# Shaping a nanobody against a Deinococcus DUF2171 protein

The target is a DUF2171 domain-containing protein from Deinococcus, possibly a single domain of it.

Target sequence: MSNQEMRAMEQTLGTELRAKIVEHLPIKDLDGEHVGTVDRLEGDQIRLTKTEAMEGKDHSLKLSDVRSVDDLGVYLSKRQSELHF

Starting nanobody, numbered sequentially along the chain: QVKLQESGGGLVQPGESLTLSCAVSVRVSSLIFVGWYRQAPGKQREMVASIQSTGLIIYLDSVKGRFTVSRDNTKNTVKLQMNSLKPEDTAIYYCNALSRSGRDHYDYWGQGTQVTVSS

Co-folded model of the target and the binder:
Amino acid sequence: MSNQEMRAMEQTLGTELRAKIVEHLPIKDLDGEHVGTVDRLEGDQIRLTKTEAMEGKDHSLKLSDVRSVDDLGVYLSKRQSELHF
Amino acid sequence: QVKLQESGGGLVQPGESLTLSCAVSVRVSSLIFVGWYRQAPGKQREMVASIQSTGLIIYLDSVKGRFTVSRDNTKNTVKLQMNSLKPEDTAIYYCNALSRSGRDHYDYWGQGTQVTVSS
Repeated sequence: MSNQEMRAMEQTLGTELRAKIVEHLPIKDLDGEHVGTVDRLEGDQIRLTKTEAMEGKDHSLKLSDVRSVDDLGVYLSKRQSELHF
Repeated sequence: QVKLQESGGGLVQPGESLTLSCAVSVRVSSLIFVGWYRQAPGKQREMVASIQSTGLIIYLDSVKGRFTVSRDNTKNTVKLQMNSLKPEDTAIYYCNALSRSGRDHYDYWGQGTQVTVSS
């Protein structure tokens, strides 16, 4: 498989992944713990919904930390303790 | 500010039914998402059933055909009808809702109601 074929495959998978990241999906860390809920995708950042006790900080996750997405959730490749909010 | 309160949990035998209800402090029609999650001891919290403002309904595969989610905009409630209950349905069930304010969505959770299906 050529390097060009590898890059095209990776871009296609990235496009399909982005299309599945929709509002309201729960986000699970590597251990399956609930991290938050998708608000929207902005560039390479996934913005999370806010809670009542927000202290002026926006929470977001890198798209590169997403391992997979289905109709039931967004599954991260890292544990919540490895995420910096 | 949205407040959610679950009710209707309890102890039942396998094969029996329960109806969970979630009282919502705002008009249910103003929410972008309402849904039910559950969490059994030692297990991950998982989405069980959901309704978007568009009416799209999604179920966890293991409850399809047994559970039905609905909303009553007049009574400002969301319901989960659980039929043919199994021991593996034992969990705390949580009501969840999203509202929009400006560009952002705000997330709200109830306190939960216990459902126990005897083994």

All structures and binding effects described here were predicted by computation, and none was measured.

## The CDR3 and CDR2 loops

The first step made R103W + H105D in the binder's CDR3. The starting design could not be placed reliably on the target, so neither Arg103 nor His105 had known partners. The variant ranked lower. Its placement was also uncertain, leaving no way to separate the added aromatic bulk from the shift toward negative charge.

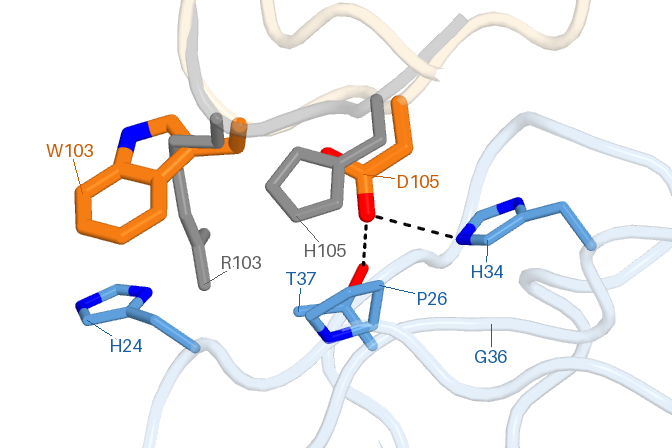
R103W + H105D near target His24, Pro26, His34 and Thr37, with the old binder laid onto the new pose, old side chains gray, new ones orange and target residues blue. The close-ups each come from a single predicted structure, whose polar contacts are dashed; only those that persist from model to model count as bonds in the text.

In CDR2, Y59E exchanged an aromatic residue with no established contacts for an acid. This design ranked below the incumbent, still the starting sequence. No dependable binding mode emerged to explain why.

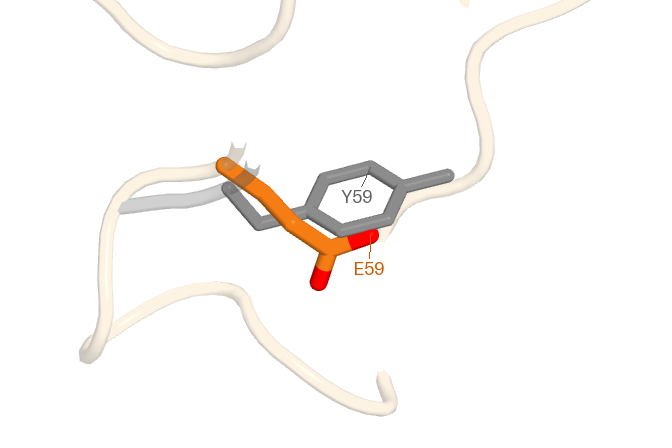
Y59E, with the old binder laid onto the new pose and no target residue close enough to draw.

The next step, H105Y, gave CDR3 a larger ring in place of His105, whose partners remained unknown. The ranking fell, and with the complex still unresolved, no contact could account for it.

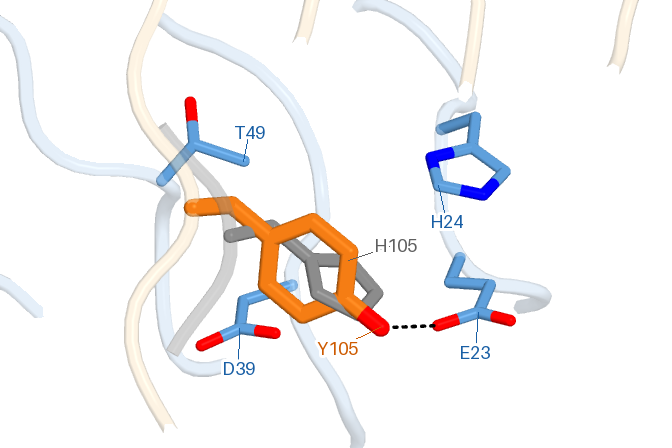
H105Y with target Glu23, His24, Asp39 and Thr49.

Y106V + Y108H replaced two CDR3 tyrosines, neither yet assigned a contact. The pair ranked lower and left the placement in doubt. Losing aromatic surface may have mattered, but neither substitution was tested alone.

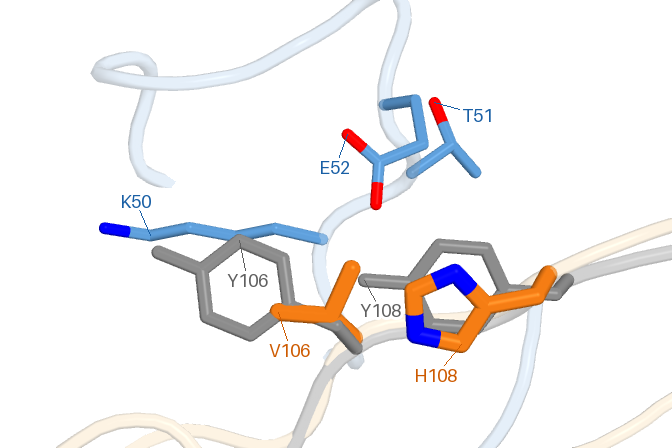
Y106V + Y108H with target Lys50, Thr51 and Glu52.

D107E lengthened a CDR3 acid by one methylene group, again at a position without known partners. The modelled interaction got stronger, and the variant became the incumbent. The nanobody now had a credible position on the target. Glu107 hydrogen-bonded to target Thr37 and Thr49 and rested against Thr37, while its backbone bonded to that of target Lys50. The extra reach probably let the carboxylate engage the threonine hydroxyls while the loop's main chain sat comfortably.

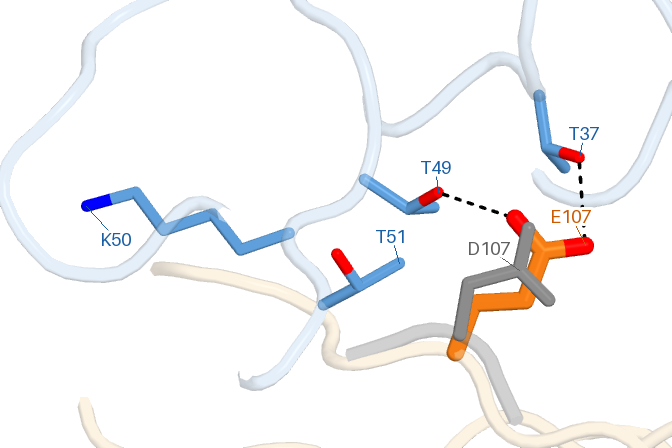
D107E with target Thr37, Thr49, Lys50 and Thr51.

D104E applied the same extension to binder Asp104, which formed salt bridges with target Arg40 and Lys50 and lay against Lys50, close to the like-charged Asp39. The variant ranked far lower and could no longer be placed with confidence. Since the charge was unchanged, geometry was the likely cause: a longer arm may have overshot the basic partners or approached Asp39 too closely.

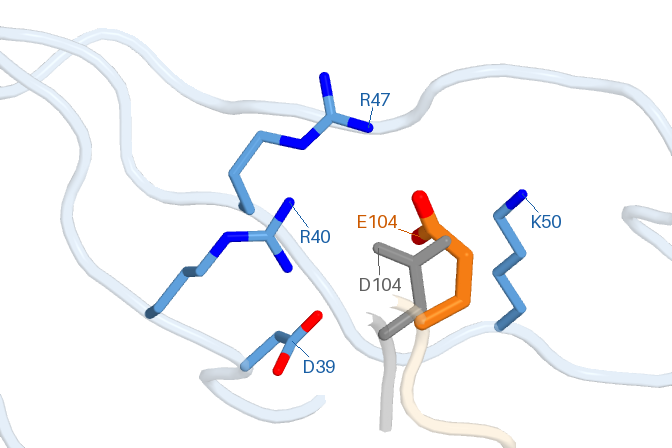
D104E with target Asp39, Arg40, Arg47 and Lys50.

## CDR1 and CDR2 beside target Glu23 and His24

Binder Ile32, in CDR1, only grazed target Glu23, and I32W put a large indole there. It ranked lower than the incumbent, and the binding mode became uncertain. This edge of the site may have lacked room for tryptophan.

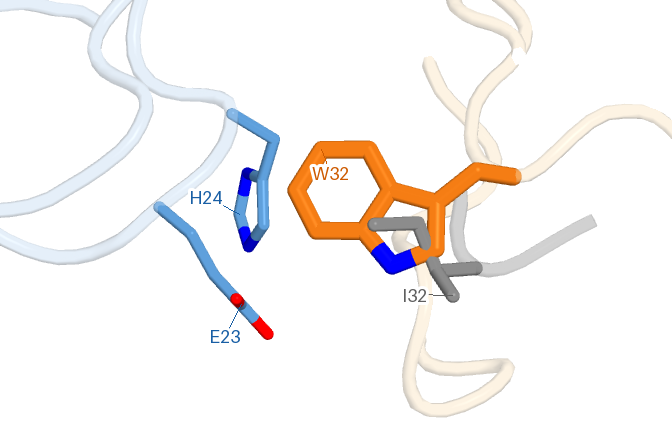
I32W with target Glu23 and His24.

Q52Y altered a CDR2 glutamine that both hydrogen-bonded to target His24 and leaned against it. The modelled interaction got much weaker, with no reliable arrangement remaining. A rigid tyrosine probably could not reproduce the bond made by glutamine's flexible amide.

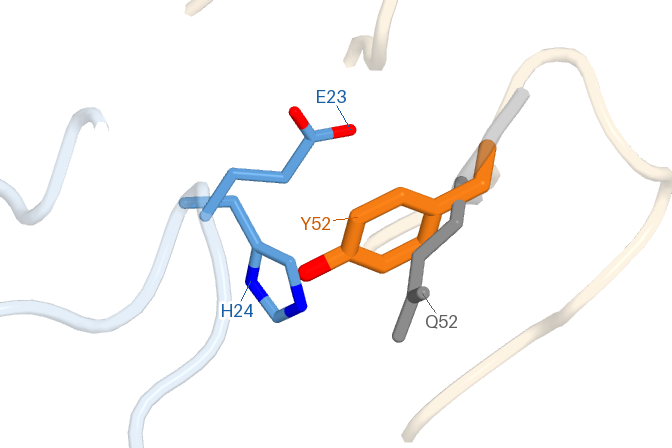
Q52Y with target Glu23 and His24, the variant laid onto the earlier design's pose.

Binder Phe33, in CDR1, also lay against target His24. F33N replaced its ring with a small polar side chain. This variant ranked higher and was carried forward with Glu107. Asn33 kept the His24 contact, and the binder's framework residue Met47 now reached target Leu72. Removing bulk may have let the nanobody settle closer to the target.

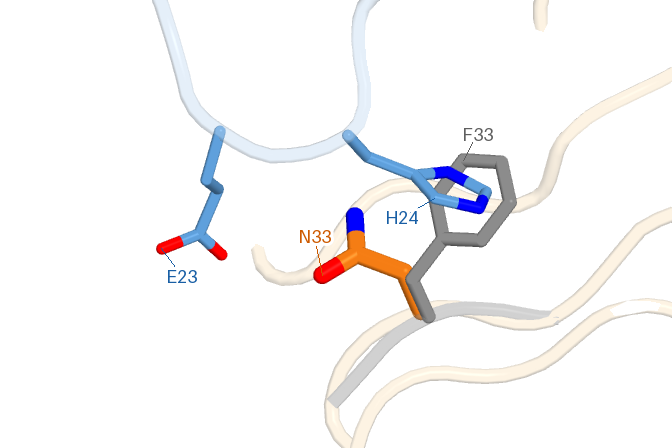
F33N with target Glu23 and His24.

## CDR3 around target Lys50

D104T put a neutral, branched residue in place of binder Asp104, which bridged target Arg40 and Lys50 while sitting near the acidic Asp39 and Asp58. The ranking dropped sharply, and the complex lost its defined arrangement. Any relief from repulsion apparently failed to repay the lost salt bridges. Together with D104E, this suggested that the position needed both negative charge and short reach.

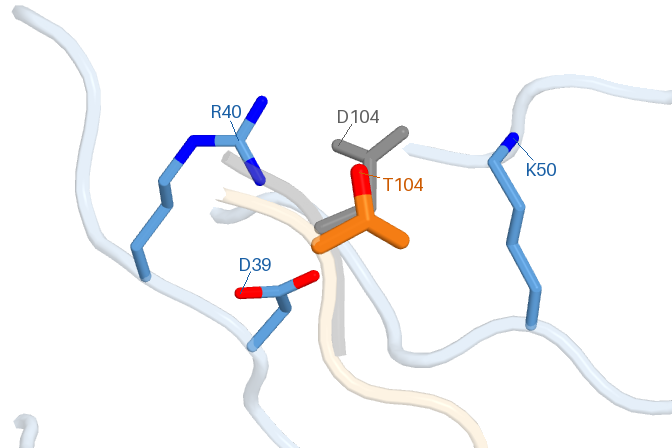
D104T with target Asp39, Arg40 and Lys50.

S99R + Y106W changed two CDR3 residues: Ser99 had no persistent target contact, and Tyr106 rested on target Lys50. The modelled interaction got stronger, and both substitutions entered the incumbent. Trp106 spread across target Lys50, Thr51, Glu52 and Gly56, whereas Arg99 found no lasting partner. Binder Ser53 lost a hydrogen bond to target Glu23, and binder Arg100 lost a salt bridge to the same residue. The indole's broader coverage was a plausible source of the gain, although no variant isolated it from Arg99.

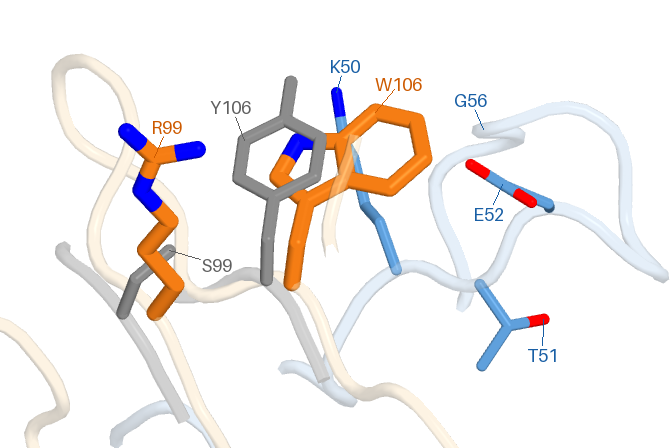
S99R + Y106W with target Lys50, Thr51, Glu52 and Gly56.

## The surface around target His24 and Thr37

Binder Leu98, in CDR3, nestled against target His24 and Thr37. L98R introduced a long, charged side chain there. It ranked far below the incumbent and had no trustworthy placement. Arginine was probably too large and too costly to strip of water in a space that suited leucine.

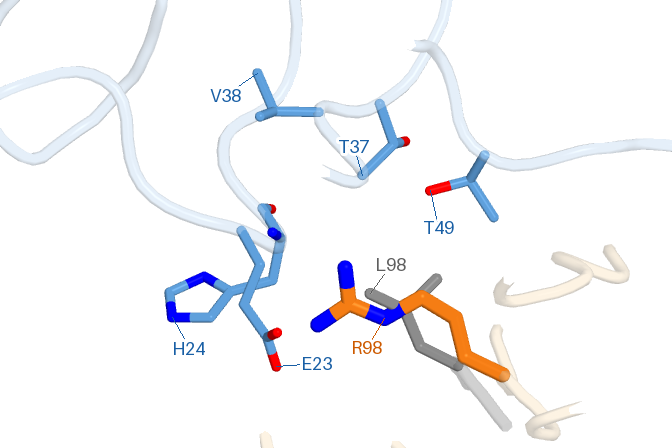
L98R with target Glu23, His24, Thr37, Val38 and Thr49.

N33Q added a methylene to the CDR1 asparagine touching target His24. The modelled interaction weakened greatly. Gln33 still met His24, but binder Met47 lost target Leu72, a contact also absent with Phe33. A longer side chain may have propped the framework away from the target.

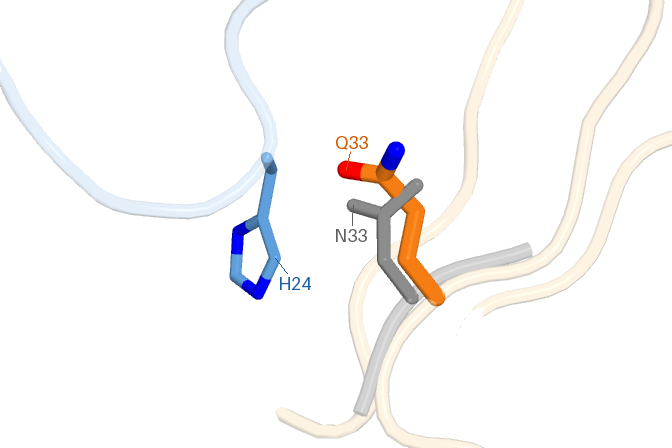
N33Q with target His24.

L98N kept roughly the size of binder Leu98 while making its contact surface for target His24 and Thr37 polar. This design ranked much lower. Asn98 merely brushed target His24, Thr37 and Thr49, and a restored hydrogen bond from binder Ser53 to target Glu23 did not compensate. The two substitutions at position 98 pointed to a need for snug, nonpolar contact.

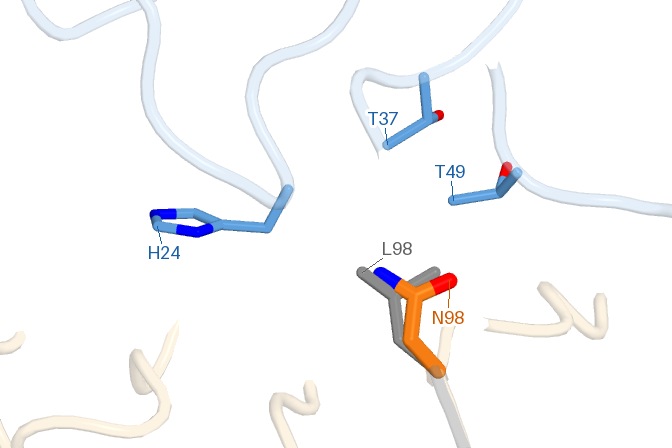
L98N with target His24, Thr37 and Thr49.

E107D shortened the binder glutamate that hydrogen-bonded to target Thr37 and Thr49 and lay against Thr37. The reversion ranked lower. Asp107 retained those hydrogen bonds and the backbone bond to target Lys50, but leaned on Thr49 instead of Thr37. Binder Gln1 also gained a hydrogen bond to target Glu52. Glutamate's advantage therefore seemed to lie in its fit against Thr37, since either acid could make the bonds.

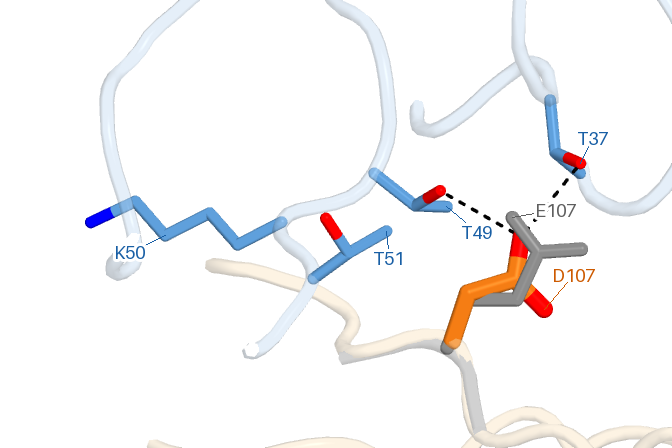
E107D with target Thr37, Thr49, Lys50 and Thr51.

N33G removed the side chain with which binder Asn33 touched target His24. The ranking was essentially unchanged, and the incumbent kept asparagine. Gly33 made only faint contact with His24, and binder Gln52 no longer rested against that histidine, while binder Ser53 regained its bond to target Glu23. Glycine and asparagine both outperformed glutamine, and asparagine had outranked phenylalanine, so smallness probably mattered more here than the amide.

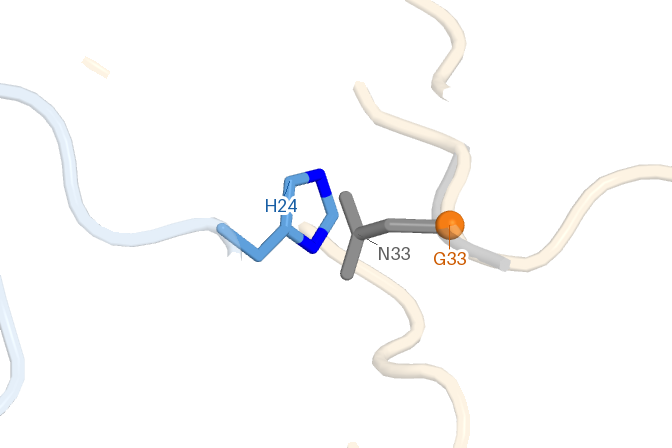
N33G with target His24.

## What the target wants from a binder

The best design carried F33N + S99R + Y106W + D107E. It ranked far higher than the start, with a moderately confident predicted interface.

Final sequence: QVKLQESGGGLVQPGESLTLSCAVSVRVSSLINVGWYRQAPGKQREMVASIQSTGLIIYLDSVKGRFTVSRDNTKNTVKLQMNSLKPEDTAIYYCNALRRSGRDHWEYWGQGTQVTVSS

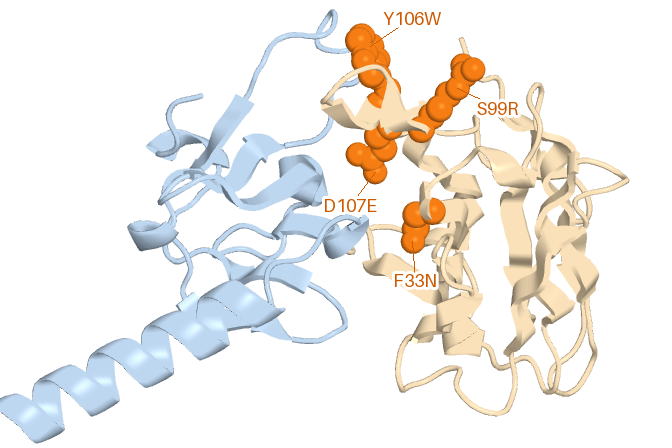
The whole final complex, with the target pale blue, the binder pale orange and side chains that differ from the start as orange spheres.

The predictions favored a CDR3 fitted closely around target Thr37, Asp39, Arg40, Thr49 and Lys50. They preferred a short aspartate at binder position 104, bridging Arg40 and Lys50, and a longer glutamate at 107, engaging the threonines. Tryptophan at 106 covered Lys50 and its neighboring loop, though it was tested only alongside Arg99. Backbone hydrogen bonds from binder Arg103, His105 and Glu107 further secured CDR3.

Around target His24, the predictions favored nonpolar leucine at binder position 98, hydrogen-bonding glutamine at 52 and a small residue at 33. The framework completed the modelled interface: binder Tyr37 and Met47 met target Pro26, Met47 also reached Leu72, Gln44 bonded to Glu33, and Arg45 made a backbone hydrogen bond to Lys28.

The changes to avoid, on these predictions, were added bulk at binder positions 32, 33 and 52, polar or charged residues at 98, shortening the acid at 107, and lengthening or neutralizing the acid at 104.